Mutating a nanobody against a Pedobacter DUF4369 protein

The target is the DUF4369 domain-containing protein from Pedobacter yulinensis.

Target sequence: MTVKTIRCYVLLSVIISIGLGCKKAVQVQPPVKGDLKINLLGNMVPQTFDIENGMFAVIQFKGSHLKYRFDLNRIDANYYVGLLAAAQKTSTTIKVYVTKQTEIVSMEK

Starting nanobody, numbered sequentially along the chain: QVQLQESGGGLVQAGGSLRLSCAASGSDSEIENAGWYRQAPGKQREFVAISVDLKLLYAGSVKGRFTISRDNAKNTVYLQMNSLEPEDTAVYYCNVVFRDKNYWGQGTQVTVSA

Modelled complex:
């Protein structure tokens, strides 16, 4: 088992559900295949954000029913949480990029 | 250039408390965002706490025991750690944002003995 070769963070992905009895365990998302597609979601206004499982910010944007996730373990998470908080406070937009439709990978003012 | 100096780490018995400090120098602006992360041996770095504007975010494993705070006049970030457990043993890293740039400290070791 090559645990060292598991890039638990390949731009994000981390999971591990240890076999049985692991209920609601934080899923280490497996690495996305090498053809990960990043899509522009749009210019979005954060309406709410909360933390799930102590590892992800969960964001709802104005005008959307979907919940978006952002990995708080990222080296740059503090910066992006700041963008979210400022945009929420002022009801202004940020440009949001996602993968897998609902996983936030970056944001721009 | 911005420099971060962490202090306050050390050895403590389980159930004890420590207060970490992170002083930022080399910038005229106030800290916008502050955070603490930790990395235990052989583990990935994990989020501990973030303070931004009026929001305080904590990892589930430390909520209720740890408190992030800051003194913007001193450009200093704090982490009050109460009810420490051996699982809190790690190198703790300060992270701050000035003018859209991330800065990281060198880390301070916290060791919690049973």
């Amino acid at each position: 088992m090559t645990v060292k070769t598991i890039r638990c963070y390949v731009l994000l992905s981390v999971i591990i559900s240890i076999g049985l009895g692991c209920k609601k365990a934080v899923q280490v998302q497996p690495p996305v295949k090498g053809d990960l597609k990043i899509n522009l979601l749009g210019n979005m206004v954060p309406q709410t954000f909360d933390i799930e499982n102590g590892m992800f910010a969960v964001i709802q944007f104005k005008g959307s029913h979907l919940k978006y996730r952002f990995d708080l373990n990222r080296i740059d998470a503090n910066y992006y949480v700041g963008l979210l908080a400022a945009a929420q406070k002022t009801s202004t937009t940020i440009k949001v990029y996602v993968t897998k439709q609902t996983e936030i990978v970056s944001m721009e003012k | 250039q911005v420099q971060l100096q962490e202090s306050g780490g050390g050895l403590v018995q389980a159930g004890g408390s420590l207060r970490l400090s992170c002083a930022a120098s080399g910038s005229d602006s106030e800290i916008e965002n502050a955070g603490w992360y930790r990395q235990a041996p052989g583990k990935q770095r994990e989020f501990v706490a973030i303070s931004v504007d009026l929001k305080l975010l904590y990892a589930g494993s430390v909520k209720g025991r740890f408190t992030i705070s800051r003194d913007n006049a001193k450009n200093t970030v704090y982490l009050q750690m109460n009810s420490l457990e051996p699982e809190d043993t790690a190198v703790y890293y300060c992270n701050v944002v000035f003018r859209d740039k991330n800065y990281w400290g060198q880390g301070t070791q916290v060791t919690v003995s049973a």

All structures here are computed models, so every effect on binding is a prediction rather than a measurement.

The first mutant is N33Y+D100N. In the nanobody, N33 of CDR1 hydrogen-bonds to the backbone of target N78, while D100 of CDR3 rests against target Y79 and forms a salt bridge with target K109. Predicted affinity decreases sharply, and the complex can no longer be modelled reliably. Tyrosine may be too bulky beside N78, but the two mutations cannot be judged separately.

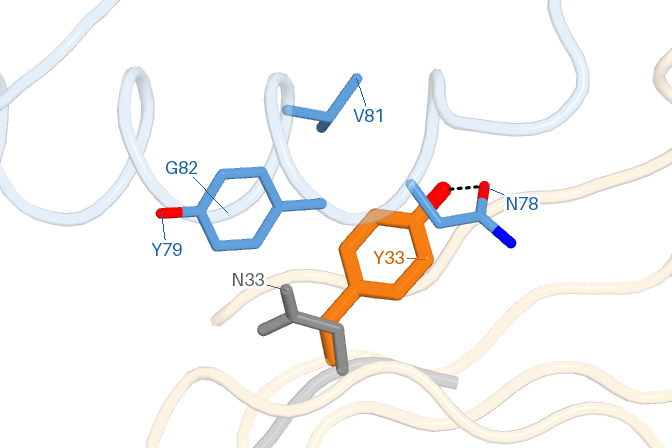
N33Y with target N78, Y79, V81 and G82; the old side chain is gray, the new one orange and the target's residues blue. Only one of the repeated predictions is pictured each time, with dashes for its possible hydrogen bonds; the description keeps to bonds found in a majority of the models.

I50T+V97T replaces I50 in CDR2, which lies against target N78 and V81, and V97 in CDR3, which contacts target N78 and Y79. The modelled interaction gets much weaker, with no dependable binding arrangement. Threonine keeps the branched shape but adds a hydroxyl, so at least one of these sites probably needs a nonpolar surface.

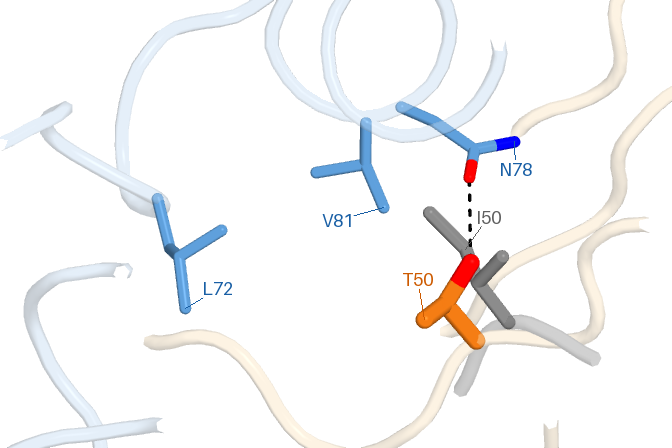
I50T with target L72, N78 and V81.

N33S+D53E alters the hydrogen-bonding partner of target N78 together with CDR2's D53, which is salt-bridged to target K89. Predicted affinity hardly moves, and the parent sequence is kept. S33 bonds to N78 through both its backbone and its side chain, and E53 retains the bridge while reaching target A85. Framework Y37 loses contact with target N73. Both replacements seem able to do the old jobs.

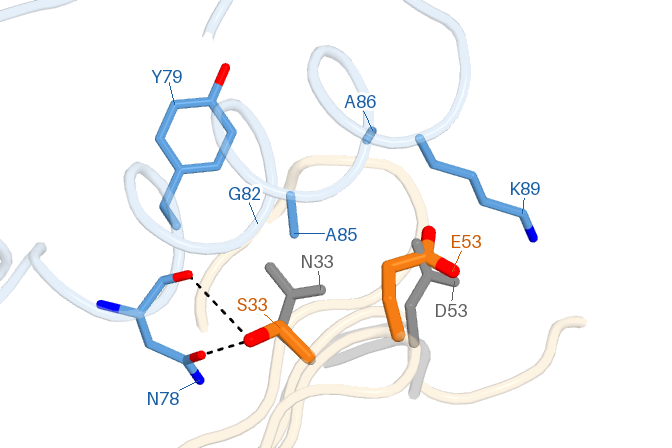
N33S+D53E with target N78, Y79, G82, A85, A86 and K89.

G35H puts a ring on a CDR1 glycine that only grazes target N78. It is predicted to impair binding. The histidine does settle against N78, and framework F47 gains contact with target N73, but the nanobody's Y37 loses its hydrogen bond to the backbone of target L72. The added bulk probably disturbs the neighboring fit.

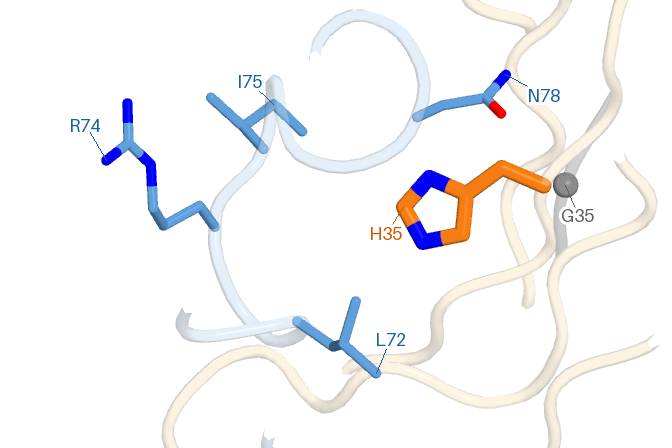
G35H with target L72, R74, I75 and N78.

L57E changes a CDR2 leucine that sits against F49 and I51 on a target strand. Predicted affinity decreases steeply, and the model finds no convincing placement for the nanobody. Those partners are hydrophobic, and a polar side chain would likely shed water there without getting hydrogen bonds in return.

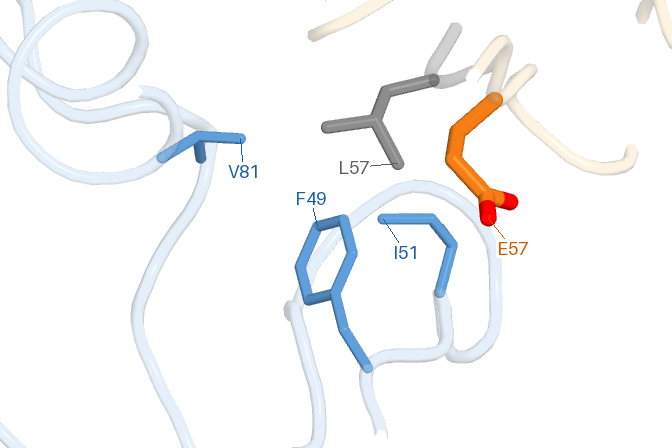
L57E with target F49, I51 and V81.

In CDR3, N95R replaces an asparagine that nestles against target N78 and hydrogen-bonds to it through both backbone and side chain. The mutation is predicted to impair binding severely, leaving the docking uncertain. A long, charged arginine presumably cannot reproduce the close pairing of two short amides.

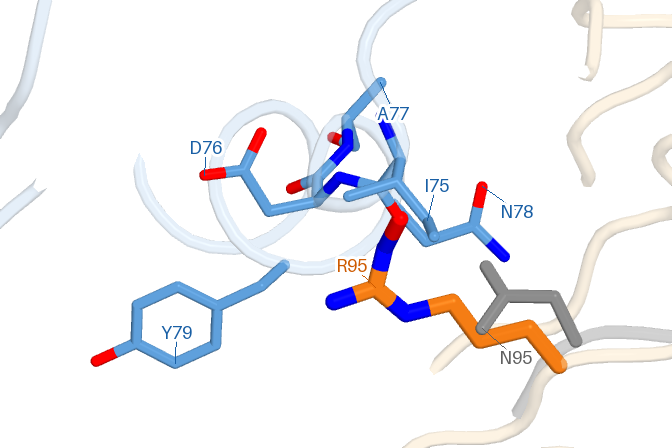
N95R with target I75, D76, A77, N78 and Y79.

D100S removes the carboxylate that pairs with target K109, from a residue that also touches target Y79. The modelled interaction is about as strong as before, and the parent sequence stays. Serine keeps the Y79 contact without the salt bridge, so the bridge appears dispensable. That makes N33Y the likelier culprit in the first mutant, although asparagine at 100 has not been tested alone.

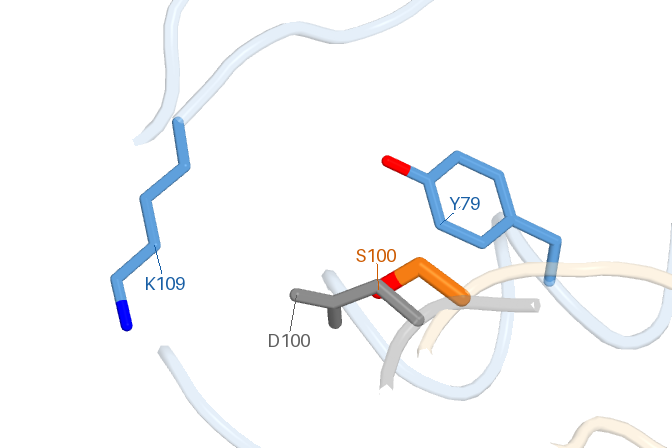
D100S with target Y79 and K109.

A34V+D100E enlarges CDR1's A34, which just brushes target N78, and lengthens the acid facing target Y79 and K109. Predicted affinity is essentially unchanged, and neither mutation is retained. V34 remains marginal to the interface, while E100 preserves both the ring contact and the salt bridge. Neither site seems sensitive to a little more size.

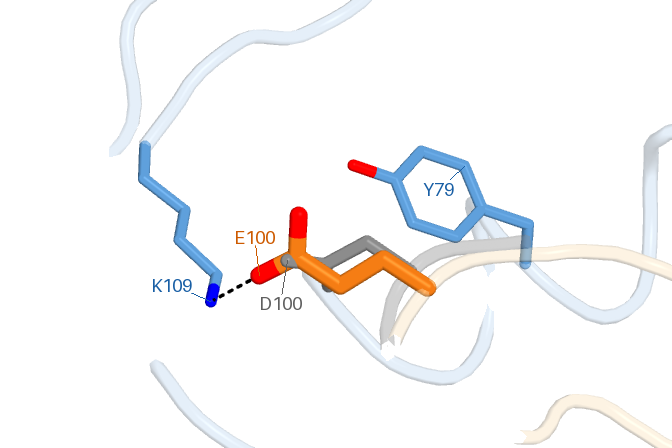
D100E with target Y79 and K109.

V97I adds a carbon to the CDR3 valine lying against target N78 and Y79. Predicted affinity increases, and this mutant becomes the parent sequence. Isoleucine touches the same residues, so the gain probably comes from filling the space beside them more completely with a nonpolar group.

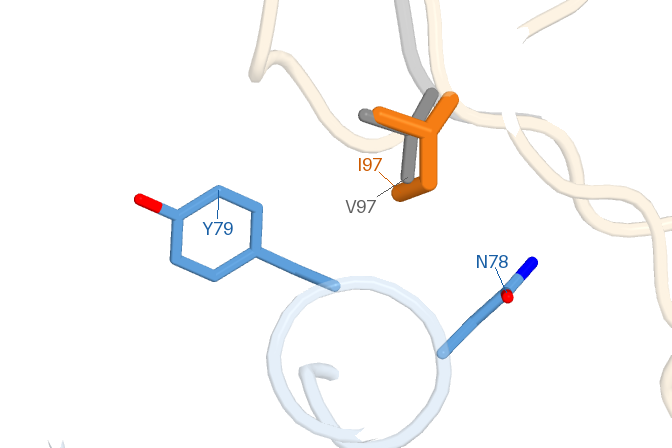
V97I with target N78 and Y79.

V52A trims a CDR2 valine that, in the current parent sequence, leans on target A85. The modelled interaction gets stronger, and A52 is carried forward with I97. The alanine contacts target V81 instead, and the nanobody's K55 trades a hydrogen bond to target Q88 for one to the backbone of target F49. A smaller side chain may let CDR2 sit more comfortably against the helix.

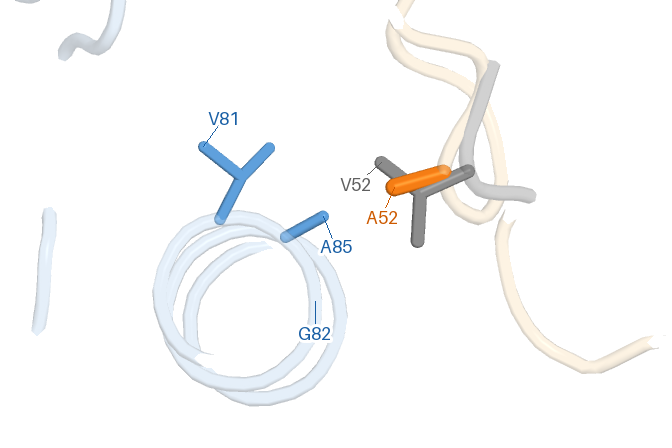
V52A with target V81, G82 and A85, the old binder laid onto the new pose.

N102G strips the side chain from a CDR3 residue that hydrogen-bonds to the backbone of target I75. Predicted affinity holds level, and the parent sequence keeps its asparagine. Glycine makes no lasting contact with the target, which suggests that the bond contributes little.

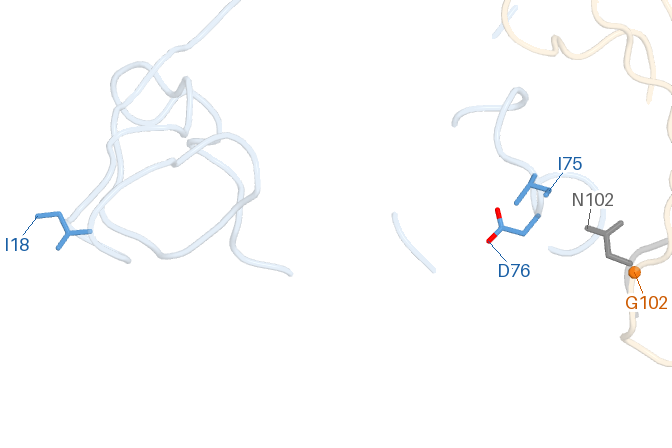
N102G with target I18, I75 and D76.

D28S removes a charge from a CDR1 position with no persistent target contact. It is predicted to leave binding much as it was and is not adopted. Serine finds no partner either, as one might expect away from the interface.

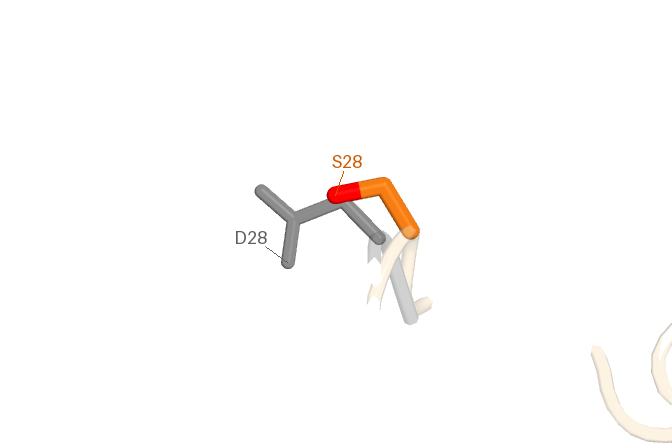
D28S, with no target residue close enough to be drawn.

N102F places an aromatic ring where the CDR3 asparagine bonds to the backbone of target I75. The modelled interaction gets far weaker. Phenylalanine contacts target V28 and D76, the nanobody shifts on the target, and its K55 loses contact with target A85. Since glycine gives up the same hydrogen bond without penalty, the trouble is probably the ring's bulk pushing the binder out of position.

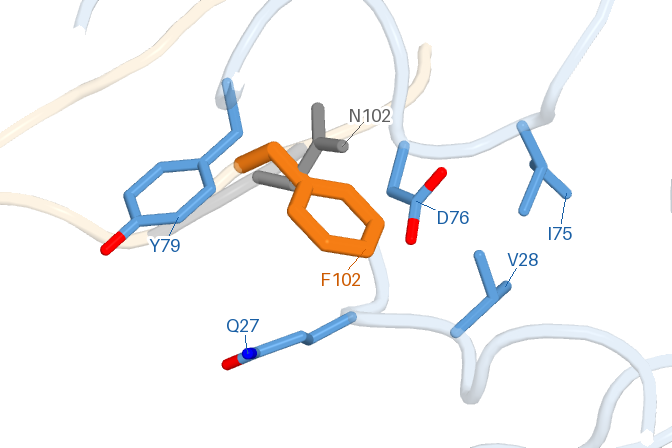
N102F with target Q27, V28, I75, D76 and Y79, the old binder laid onto the new pose.

D53G deletes the CDR2 side chain that forms the salt bridge with target K89. There is no appreciable change in predicted affinity, so D53 stays. Glycine has no stable contact with the target. As at position 100, the charge pair seems optional, perhaps because water competes well for both partners.

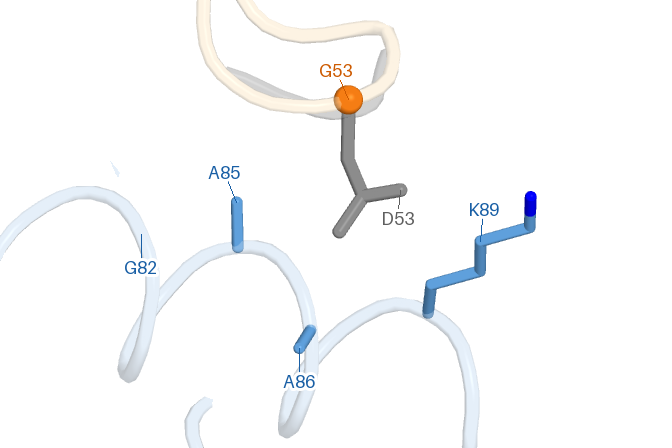
D53G with target G82, A85, A86 and K89.

A34Y introduces a large ring at the CDR1 alanine that skims target N78. The modelled interaction gets neither stronger nor weaker, and the parent sequence stands. Tyrosine itself scarcely reaches N78. Around it, the nanobody's N33 gains a hydrogen bond to N78 while N95 loses its backbone bond there, and R45 and D53 gain contacts with target I75 and K89, respectively. Tolerance of both valine and tyrosine suggests that this side chain points away from the target.

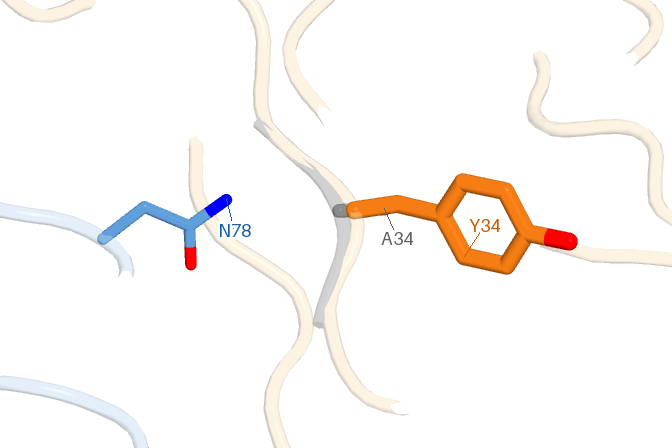
A34Y with target N78.

L57Q swaps the CDR2 leucine, now touching target F49, I51 and V81, for a neutral amide. Predicted affinity decreases greatly, and no trustworthy complex emerges. Glutamine fares as poorly as glutamate did, so charge alone is unlikely to be the problem. This patch appears to need a hydrophobic partner.

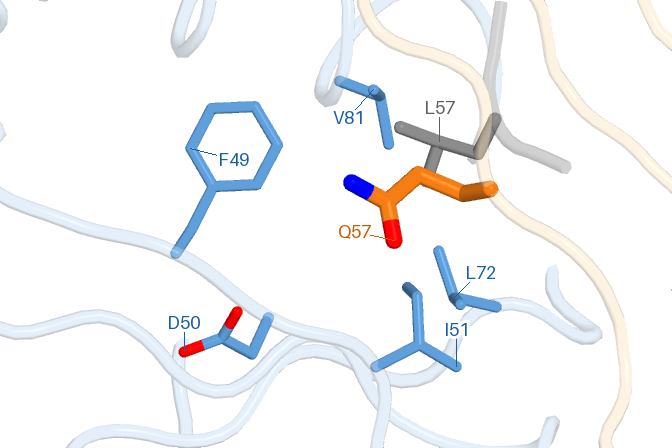
L57Q with target F49, D50, I51, L72 and V81.

N33S+Y58I changes the CDR1 asparagine bonded to the backbone of target N78 and a CDR2 tyrosine that only glances off target I51. The pair is predicted to improve binding, and both join the parent sequence. S33 keeps the bond to the N78 backbone and adds hydrogen bonds to that residue, one from its own backbone, while I58 remains peripheral. The nanobody's D53 gains a bond to the backbone of target A86 and closer contact with K89, L57 reaches target D50, and K55 leaves target A85. The richer bonding at N78 is a plausible cause, but N33S+D53E was neutral earlier, and neither mutation here has been tested alone.

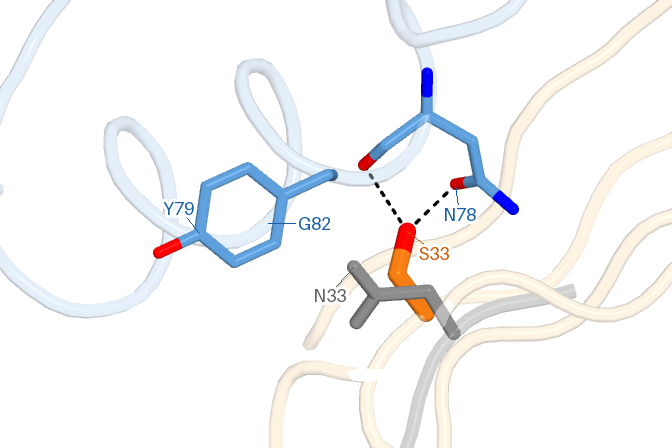
N33S with target N78, Y79 and G82.

The best design is therefore N33S+V52A+Y58I+V97I. Its predicted affinity is much higher than that of the starting nanobody, and its interface is modelled with confidence.

Final sequence: QVQLQESGGGLVQAGGSLRLSCAASGSDSEIESAGWYRQAPGKQREFVAISADLKLLIAGSVKGRFTISRDNAKNTVYLQMNSLEPEDTAVYYCNVIFRDKNYWGQGTQVTVSA

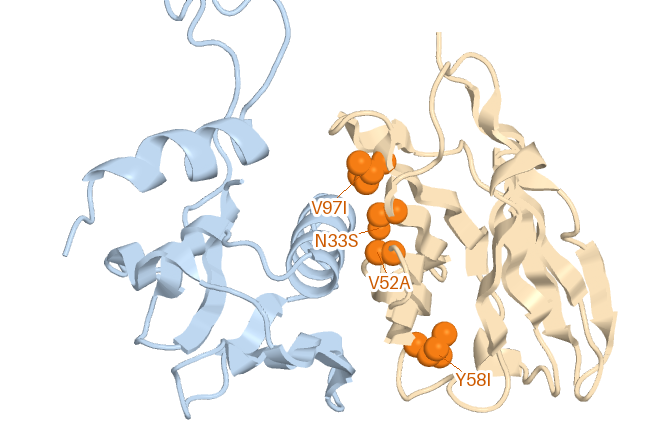
The final complex, with the target pale blue, the binder pale orange and side chains that differ from the start as orange spheres.

The predictions favor a binder that fits closely around target N78, with short hydrogen-bonding side chains at 33 and 95, serine and asparagine here, and glycine at 35. They favor nonpolar residues around that center: leucine at 57 for the patch around target F49 and V81, isoleucine at 97 against Y79, a small alanine at 52 and probably isoleucine at 50. Framework Y37, F47 and W104 hold the target loop from L72 to I75 in the model, though their importance is untested.

The salt bridges from binder positions 53 and 100 each appear expendable, and positions 28 and 34 accept the changes tried. What the predictions disfavor is a polar residue at 57, threonines at 50 and 97 together, and bulky side chains at 35, 95, 102 and probably 33.